# Nanobody mutations against a Halogranum DUF2267 protein

The target is a DUF2267 domain-containing protein from Halogranum.

Target sequence: MNYDEFVRTVQAQSDLQTESAVAAAAESILSVLGERLSHGQAEDLAAGLPDNLAAAVTQSDGNADEFDADEFIERVRRREEEHAELDGNDAATHVRSVLVGLTESTDDDRWDDTLAQLPEDFQRLYEA

Starting nanobody, numbered sequentially along the chain: EVQLVESGGGLVQAGGSLRLSCVASGIDISDKLLAWYRQPPGNERDWVATILRRKTIYADSVKGRFTVSRDNAKNTLYLQMNSLEPEDTATYYCWDPRRNIWGQGTLVTVSS

Here is the predicted structure of the unmutated complex.
Amino acid sequence: MNYDEFVRTVQAQSDLQTESAVAAAAESILSVLGERLSHGQAEDLAAGLPDNLAAAVTQSDGNADEFDADEFIERVRRREEEHAELDGNDAATHVRSVLVGLTESTDDDRWDDTLAQLPEDFQRLYEA
Amino acid sequence: EVQLVESGGGLVQAGGSLRLSCVASGIDISDKLLAWYRQPPGNERDWVATILRRKTIYADSVKGRFTVSRDNAKNTLYLQMNSLEPEDTATYYCWDPRRNIWGQGTLVTVSS
């Protein structure tokens, strides 16, 4: 993954102006994604991520939770409210920006495979 | 400067086929994330398909009937629509999420 390109892509698409704010939003989003993925799916994705994002996505140990795109954003909002740098009211924008950043900044199939495994309503996350 | 322009819409009988085009200008779409959406009359915009670097993902309602392809030399995204049904009647849009750019849309009307 080209992390500098990821940060620039997220900043271009959001109100996140610092690398630390981008990292905090990305960690929150990947933690929620890890709750939706199976353990094996999360580990496969993590293998292509920098250490902080890999740790975030593999945080959950259980079976994949079943929730839709609206609940995904709500879970991100709640996590972002715990961070001084983040505004949870902008969680939908942060989700879209991070997903676009993952799509554009990864050189392998891991993110594409992960996205293809999610329910189709998760495509709405790119719309926010 | 940067534009997406859809074409190829029209009136077609149920069971028929159409191919839509989305020509990009001002950007190179080679191996980039793009999507097809549609808006049925009087309804919200619905996701149709997403083309990624190496995969295409389809909505369940169109799987097996619609195919997305990309011609990098022409900087063009295509939507091949087969076995059309009246429920496929909509304005079809292509979308570039990186720049949040939508085309103007092309109307497809499927008559019974």

All structures and binding effects here are predicted by computation, and none is measured.

## The binding loops

Problem: What happens when the nanobody takes I57→D in CDR2?

Solution: Predicted binding is reduced. Neither version can be placed reliably on the target, so contacts cannot explain the cost of trading a hydrophobic side chain for an acid. The starting sequence remains the working design.

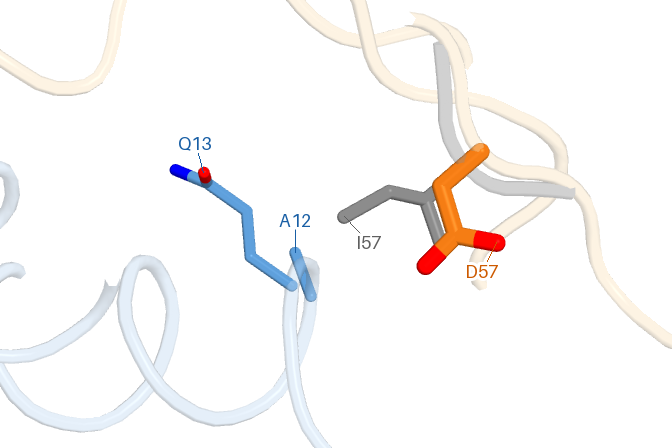
I57→D near target A12 and Q13, with the old binder overlaid on the new pose, the old side chain gray, the new one orange and target residues blue. The close-ups each come from a single predicted structure, whose polar contacts are dashed; only those that persist from model to model count as bonds in the text.

Problem: How does the polar pair L33→T in CDR1 and R54→Q in CDR2 fare?

Solution: It weakens predicted binding and is dropped. One mutation shrinks a hydrophobic side chain and the other removes a positive charge, but the binding geometry is too uncertain to say which matters.

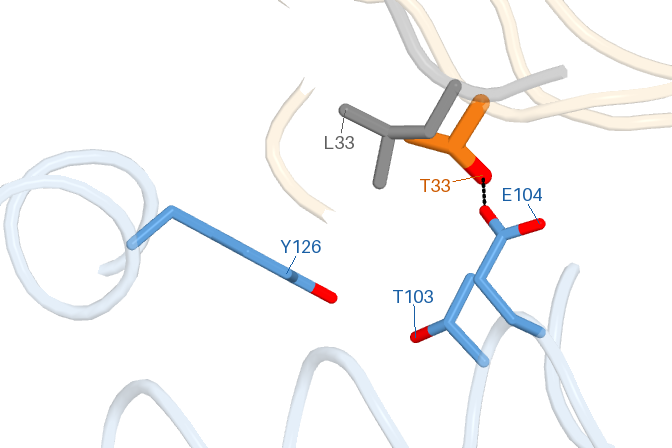
L33→T with target T103, E104 and Y126.

Problem: What follows from R54→K and K55→F, neighbors in CDR2?

Solution: Predicted binding is weaker. Position 54 stays positive while position 55 becomes aromatic, and no dependable interface emerges to explain the result. Neither mutation is kept.

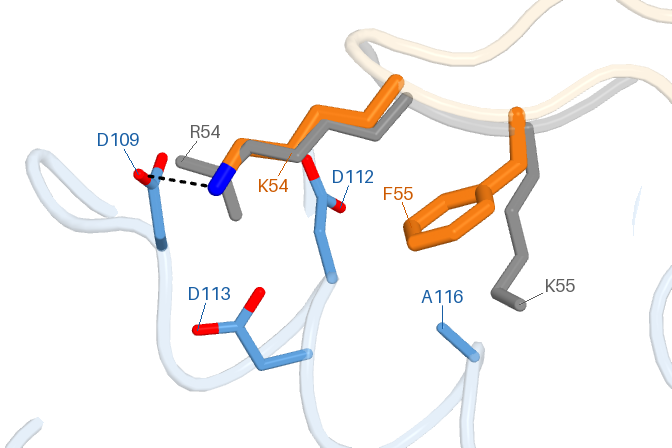
R54→K and K55→F near target D109, D112, D113 and A116, with the old binder overlaid on the new pose.

Problem: What do two glycines do, L33→G in CDR1 and P97→G in CDR3?

Solution: They reduce predicted binding and are set aside. Glycine removes packing surface and loosens loops, though without a trustworthy complex this is only a possible cause.

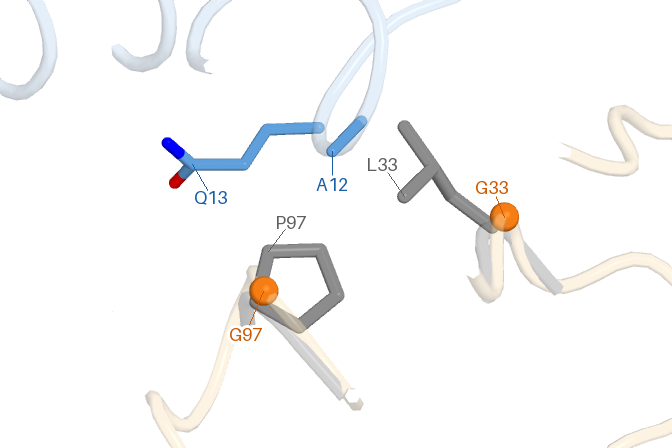
L33→G and P97→G near target A12 and Q13, with the old binder overlaid on the new pose.

Problem: How does a design with L52→H in CDR2 and W95→L in CDR3 compare?

Solution: Its predicted binding is weaker. Position 52 becomes more polar and position 95 loses its large ring, but the nanobody's placement remains unresolved, leaving no contacts to interpret. The starting sequence stays.

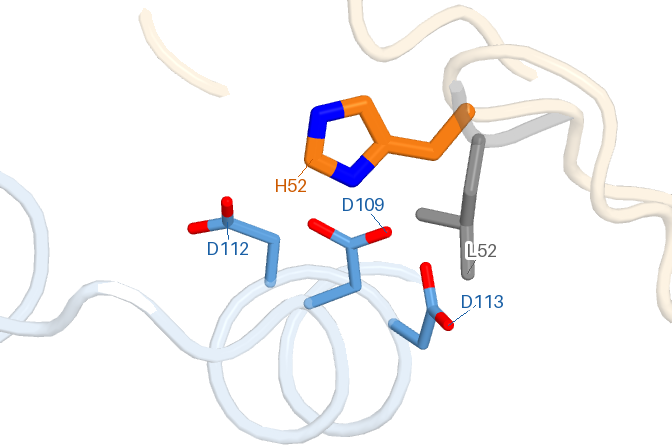
L52→H near target D109, D112 and D113, with the old binder overlaid on the new pose.

Problem: What do two isoleucines do, R54→I in CDR2 and P97→I in CDR3?

Solution: Predicted binding is greatly improved, and the nanobody now has a well-defined position on the target. Its I54 lies against the target's loop residues D108 and D109 and forms a backbone hydrogen bond to target D112. Its I97 packs against target Y126 and forms a backbone hydrogen bond to target R96.

Isoleucine offers an aromatic ring a good nonpolar partner, and removing proline may let CDR3 change shape. Since the mutations arrive together, neither earns the credit alone. Both enter the working design.

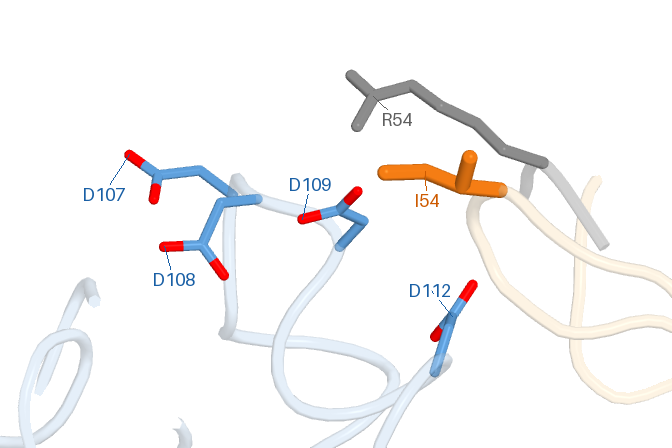
R54→I with target D107, D108, D109 and D112.

## Polar contacts with the target's helices

Problem: K32→R keeps a positive charge in CDR1. What is its effect?

Solution: Predicted binding is reduced. Binder K32 rests against target T103 and E104 and forms a salt bridge with E104. Arginine still touches E104 but hydrogen-bonds to its backbone, giving up the salt bridge. Binder L33 also loses contact with target E104, and binder R53 loses its backbone bond to target D112. The geometry of the charged group appears to matter, and K32 stays.

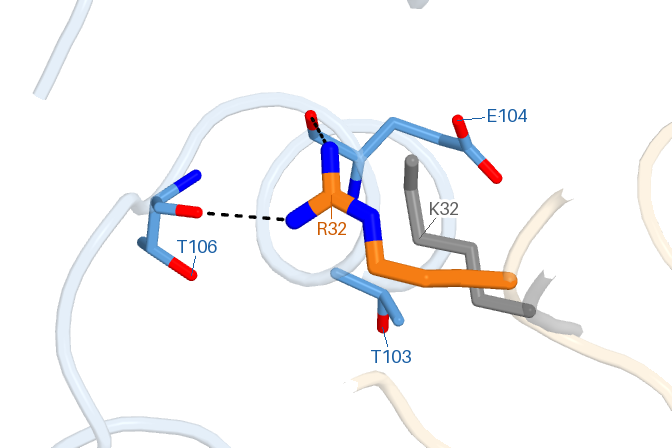
K32→R with target T103, E104 and T106.

Problem: What comes of T50→G in CDR2?

Solution: Predicted binding becomes much weaker. Binder T50 hydrogen-bonds to target Q123, whereas glycine has no side chain to offer, and the modelled complex becomes unreliable. Losing that bond, loosening the backbone, or both could be responsible. T50 is retained.

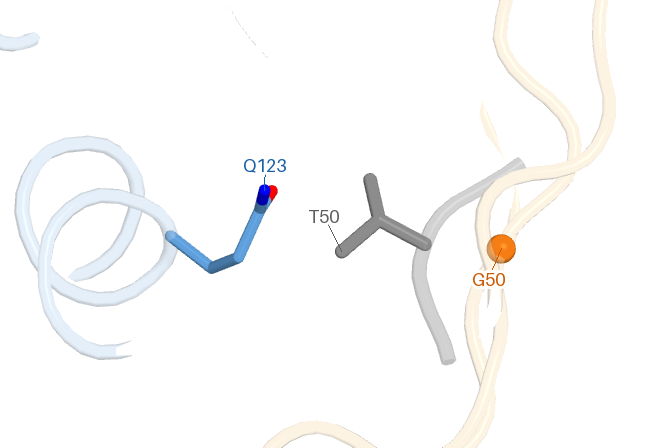
T50→G with target Q123.

Problem: How does the working design respond to K55→R in CDR2?

Solution: Predicted binding is essentially unchanged. Both side chains touch target D112 and form a salt bridge with target D113. Arginine gives up packing against D113 and a backbone bond to D112, while binder R53 and I54 lose contacts with target T106 and D108, respectively. The preserved charge pair may be what matters most here. The working design keeps K55.

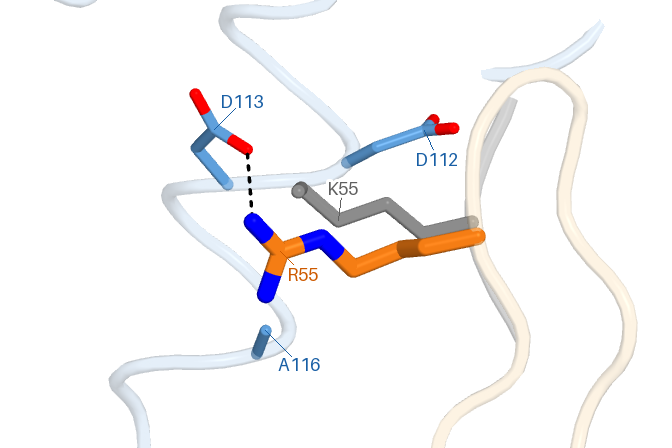
K55→R with target D112, D113 and A116.

Problem: What is the result of two conservative mutations, I57→L in CDR2 and R98→K in CDR3?

Solution: Predicted binding is stronger. Where binder I57 reaches only target A116, leucine also reaches L115, covering more of this nonpolar patch. Binder K98 preserves the arginine's backbone bond to target Q13, its packing against V100 and E104, and its salt bridge with E104, and adds a backbone bond to target R96. Binder R53 also settles against target T106. Either mutation could supply the gain, and both are carried forward.

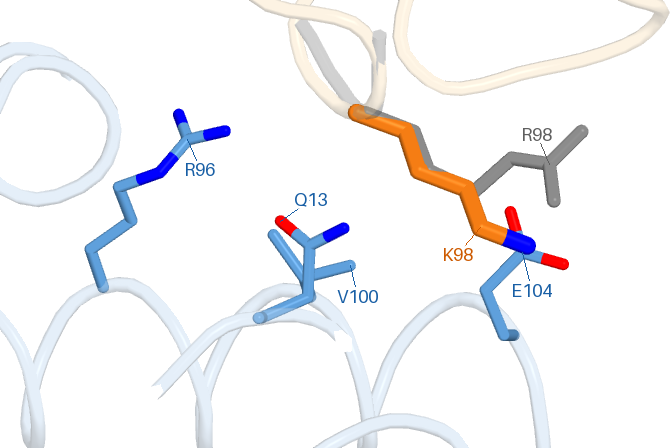
R98→K with target Q13, R96, V100 and E104.

## The surface around target T103 and Y126

Problem: What happens with L52→D and A59→I, both in CDR2?

Solution: Predicted binding is sharply reduced. Binder L52 sits against target T103, D112 and L115, while binder A59 only grazes target E120. The mutated nanobody has no reliable placement. An aspartate at 52 would remove nonpolar packing and face a like charge on target D112, a plausible cause, although the mutation at 59 may contribute. Both are discarded.

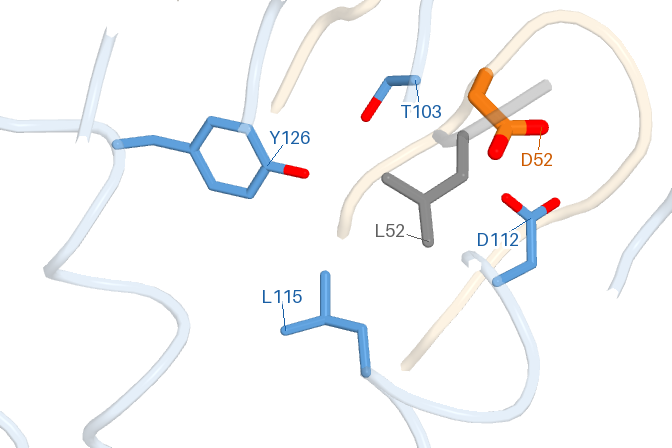
L52→D overlaid on the earlier pose, with target T103, D112, L115 and Y126.

Problem: How do K32→Y in CDR1 and K98→Q in CDR3 affect the design?

Solution: Together they make predicted binding far weaker. Both lysines form salt bridges with target E104, and with neutral replacements the interface is no longer well defined. This suggests that E104 needs a positive partner, without showing which lysine matters more. Both lysines stay.

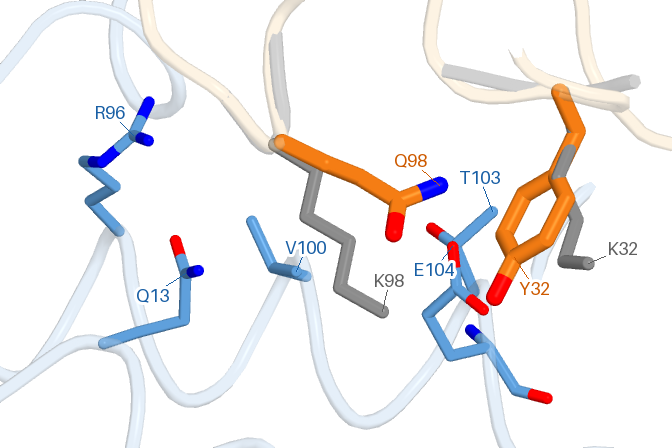
K32→Y and K98→Q overlaid on the earlier pose, with target Q13, R96, V100, T103 and E104.

Problem: What if L52→D in CDR2 is paired with N100→D in CDR3?

Solution: Predicted binding is again greatly reduced. Binder N100 only brushes target R96, and any attraction from a new acid there fails to preserve a clear binding mode. Two large losses now share L52→D, which points to the lost leucine packing and repulsion from target D112, though neither design isolates that mutation. The working design stands.

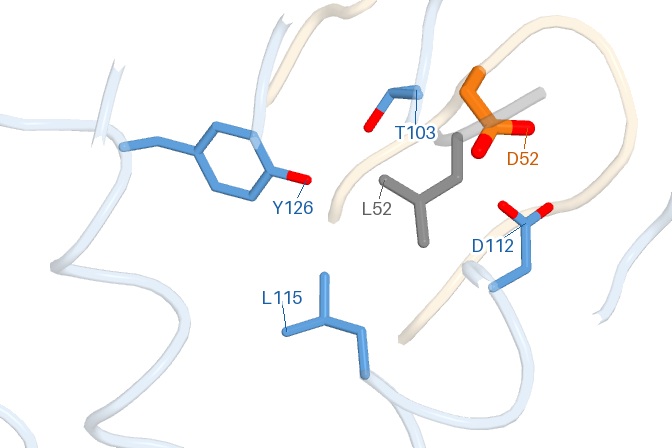
L52→D superimposed on the earlier pose beside target T103, D112, L115 and Y126.

Problem: What does I97→S do in CDR3?

Solution: It weakens predicted binding severely. Binder I97 contacts target Y126 and bonds through its backbone to target R96, but the serine version cannot be positioned with confidence. Serine could in principle make the same backbone bond, so the likelier loss is hydrophobic bulk against the tyrosine. I97 stays.

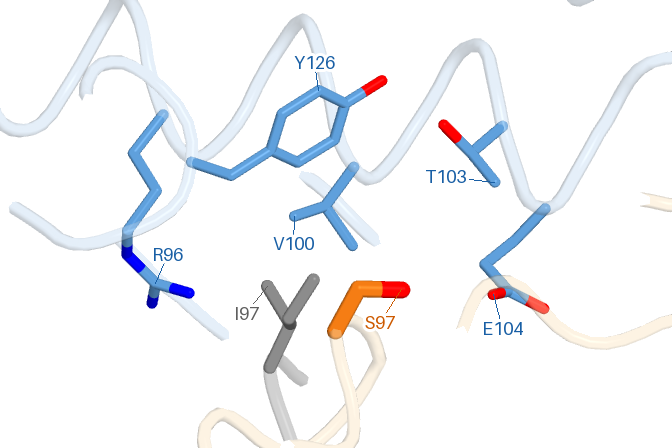
I97→S with target R96, V100, T103, E104 and Y126.

## The target's acidic loop and neighboring helices

Problem: I54→T places a hydroxyl in CDR2. How does it fare?

Solution: Predicted binding is improved. Threonine keeps the contact with target D109 and the backbone bond to D112, gives up packing against D108, and adds a side-chain hydrogen bond to D112. Next door, binder R53 gains hydrogen bonds to the backbone of target D107 and D108, and its packing shifts from T106 to D107.

Binder K55 and K98 lose backbone bonds to target D112 and R96, respectively. On balance, a compact hydrogen-bond donor seems to suit this acidic patch better than a hydrocarbon. T54 joins the working design.

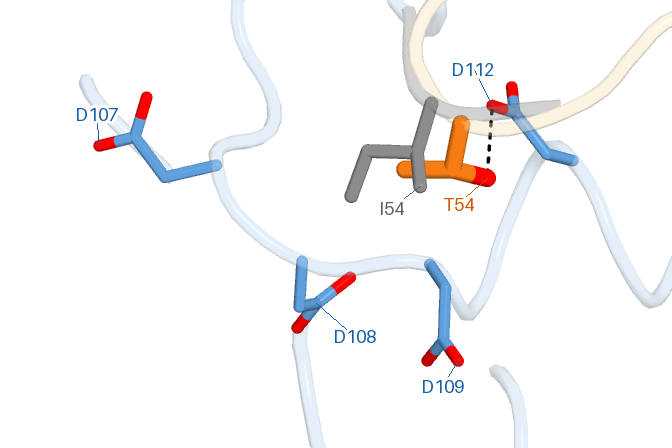
I54→T with target D107, D108, D109 and D112.

Problem: What is the effect of L33→E in CDR1?

Solution: Predicted binding is much weaker. Binder L33 nestles among target V100, T103, E104 and Y126, and no convincing complex remains with glutamate. Burying a charge on this partly nonpolar surface, next to the acidic E104, is probably costly. L33 is kept.

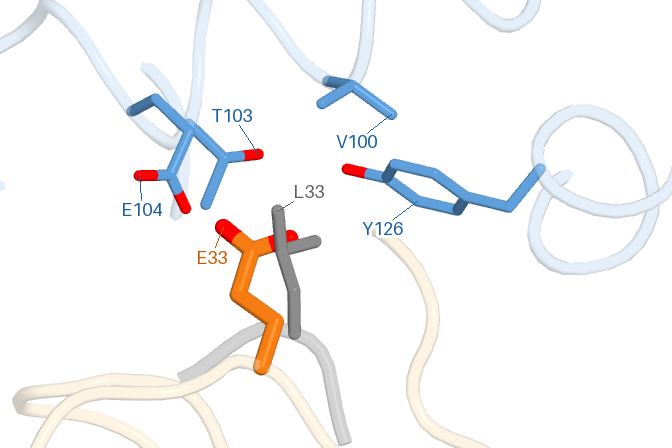
L33→E overlaid on the earlier pose, with target V100, T103, E104 and Y126.

Problem: What does a positive charge from A59→K do in CDR2?

Solution: It leaves predicted binding about the same. Alanine makes only glancing contact with target E120, while lysine forms a salt bridge with it. The cost of desolvating and ordering a flexible lysine may cancel the attraction. A59 remains.

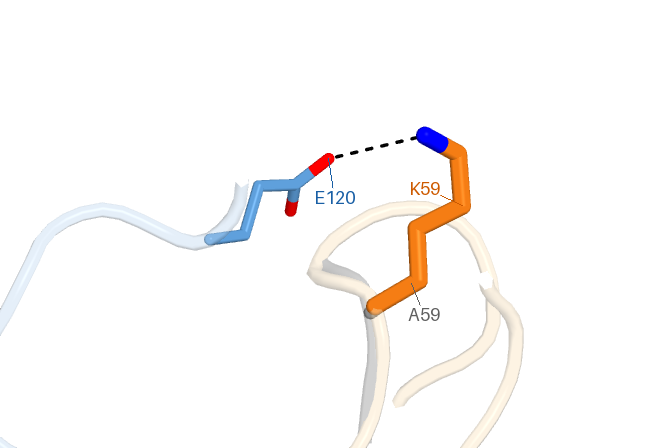
A59→K with target E120.

Problem: How do two aromatic rings in CDR2 fare, T54→F and L57→F?

Solution: Predicted binding is greatly reduced. Binder F54 spreads across target D107, D108, D109 and D112 but lacks threonine's side-chain hydrogen bond. Binder F57 keeps target L115 and A116 and adds D112 and Q123, and binder K55 regains contacts with target D112 and D113.

However, binder K32 loses its salt bridge with target E104, binder L52 leaves target L115, and binder R53 loses its bond to the backbone of target D107. The rings may gain local contact by displacing more useful interactions, though their separate effects are unknown. Neither is kept.

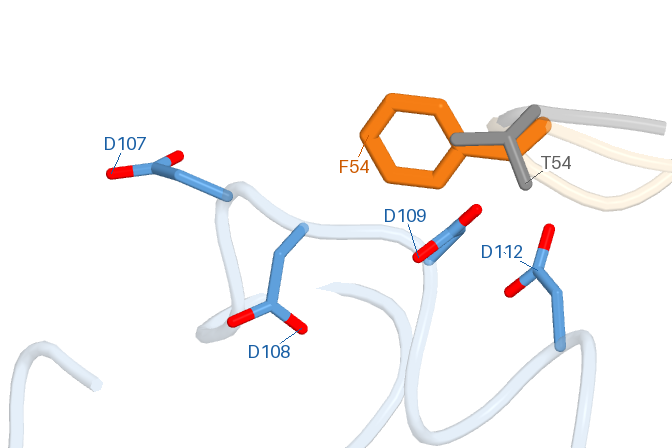
T54→F with target D107, D108, D109 and D112.

## The whole interface

The best design carries R54→T, I57→L, P97→I and R98→K relative to the start. Its predicted binding is far stronger, and its interface is modelled with confidence.

Final sequence: EVQLVESGGGLVQAGGSLRLSCVASGIDISDKLLAWYRQPPGNERDWVATILRTKTLYADSVKGRFTVSRDNAKNTLYLQMNSLEPEDTATYYCWDIKRNIWGQGTLVTVSS

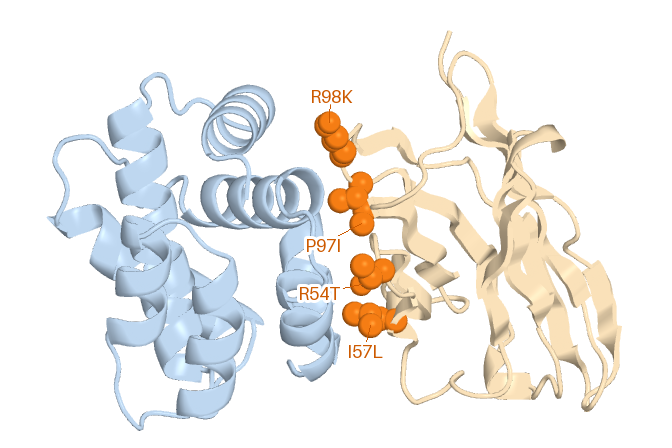
The final complex, with the target pale blue, the binder pale orange and side chains that differ from the start as orange spheres.

The predictions favor aliphatic side chains on the target's helices: binder L33 against V100 and Y126, binder I97 against Y126, and binder L52 and L57 against L115. They also favor positive partners for target acids, with binder K32 and K98 at E104 and either lysine or arginine at position 55 facing D113. Small hydroxyl side chains suit binder positions 50 and 54, which bond to target Q123 and D112, while binder R53 holds the backbone of the acidic loop.

Binder W95 meets target Y126 and E127, framework Y37 meets target E127, and framework W47 meets target E120 and Q123, although no design isolates their contributions.

The predictions argue against an acid at binder position 33 and probably 52, glycine at 50, serine at 97, arginine at 32, neutralizing 32 and 98 together, and paired phenylalanines at 54 and 57. They favor side chains that fit their own patch while leaving the key neighboring interactions intact.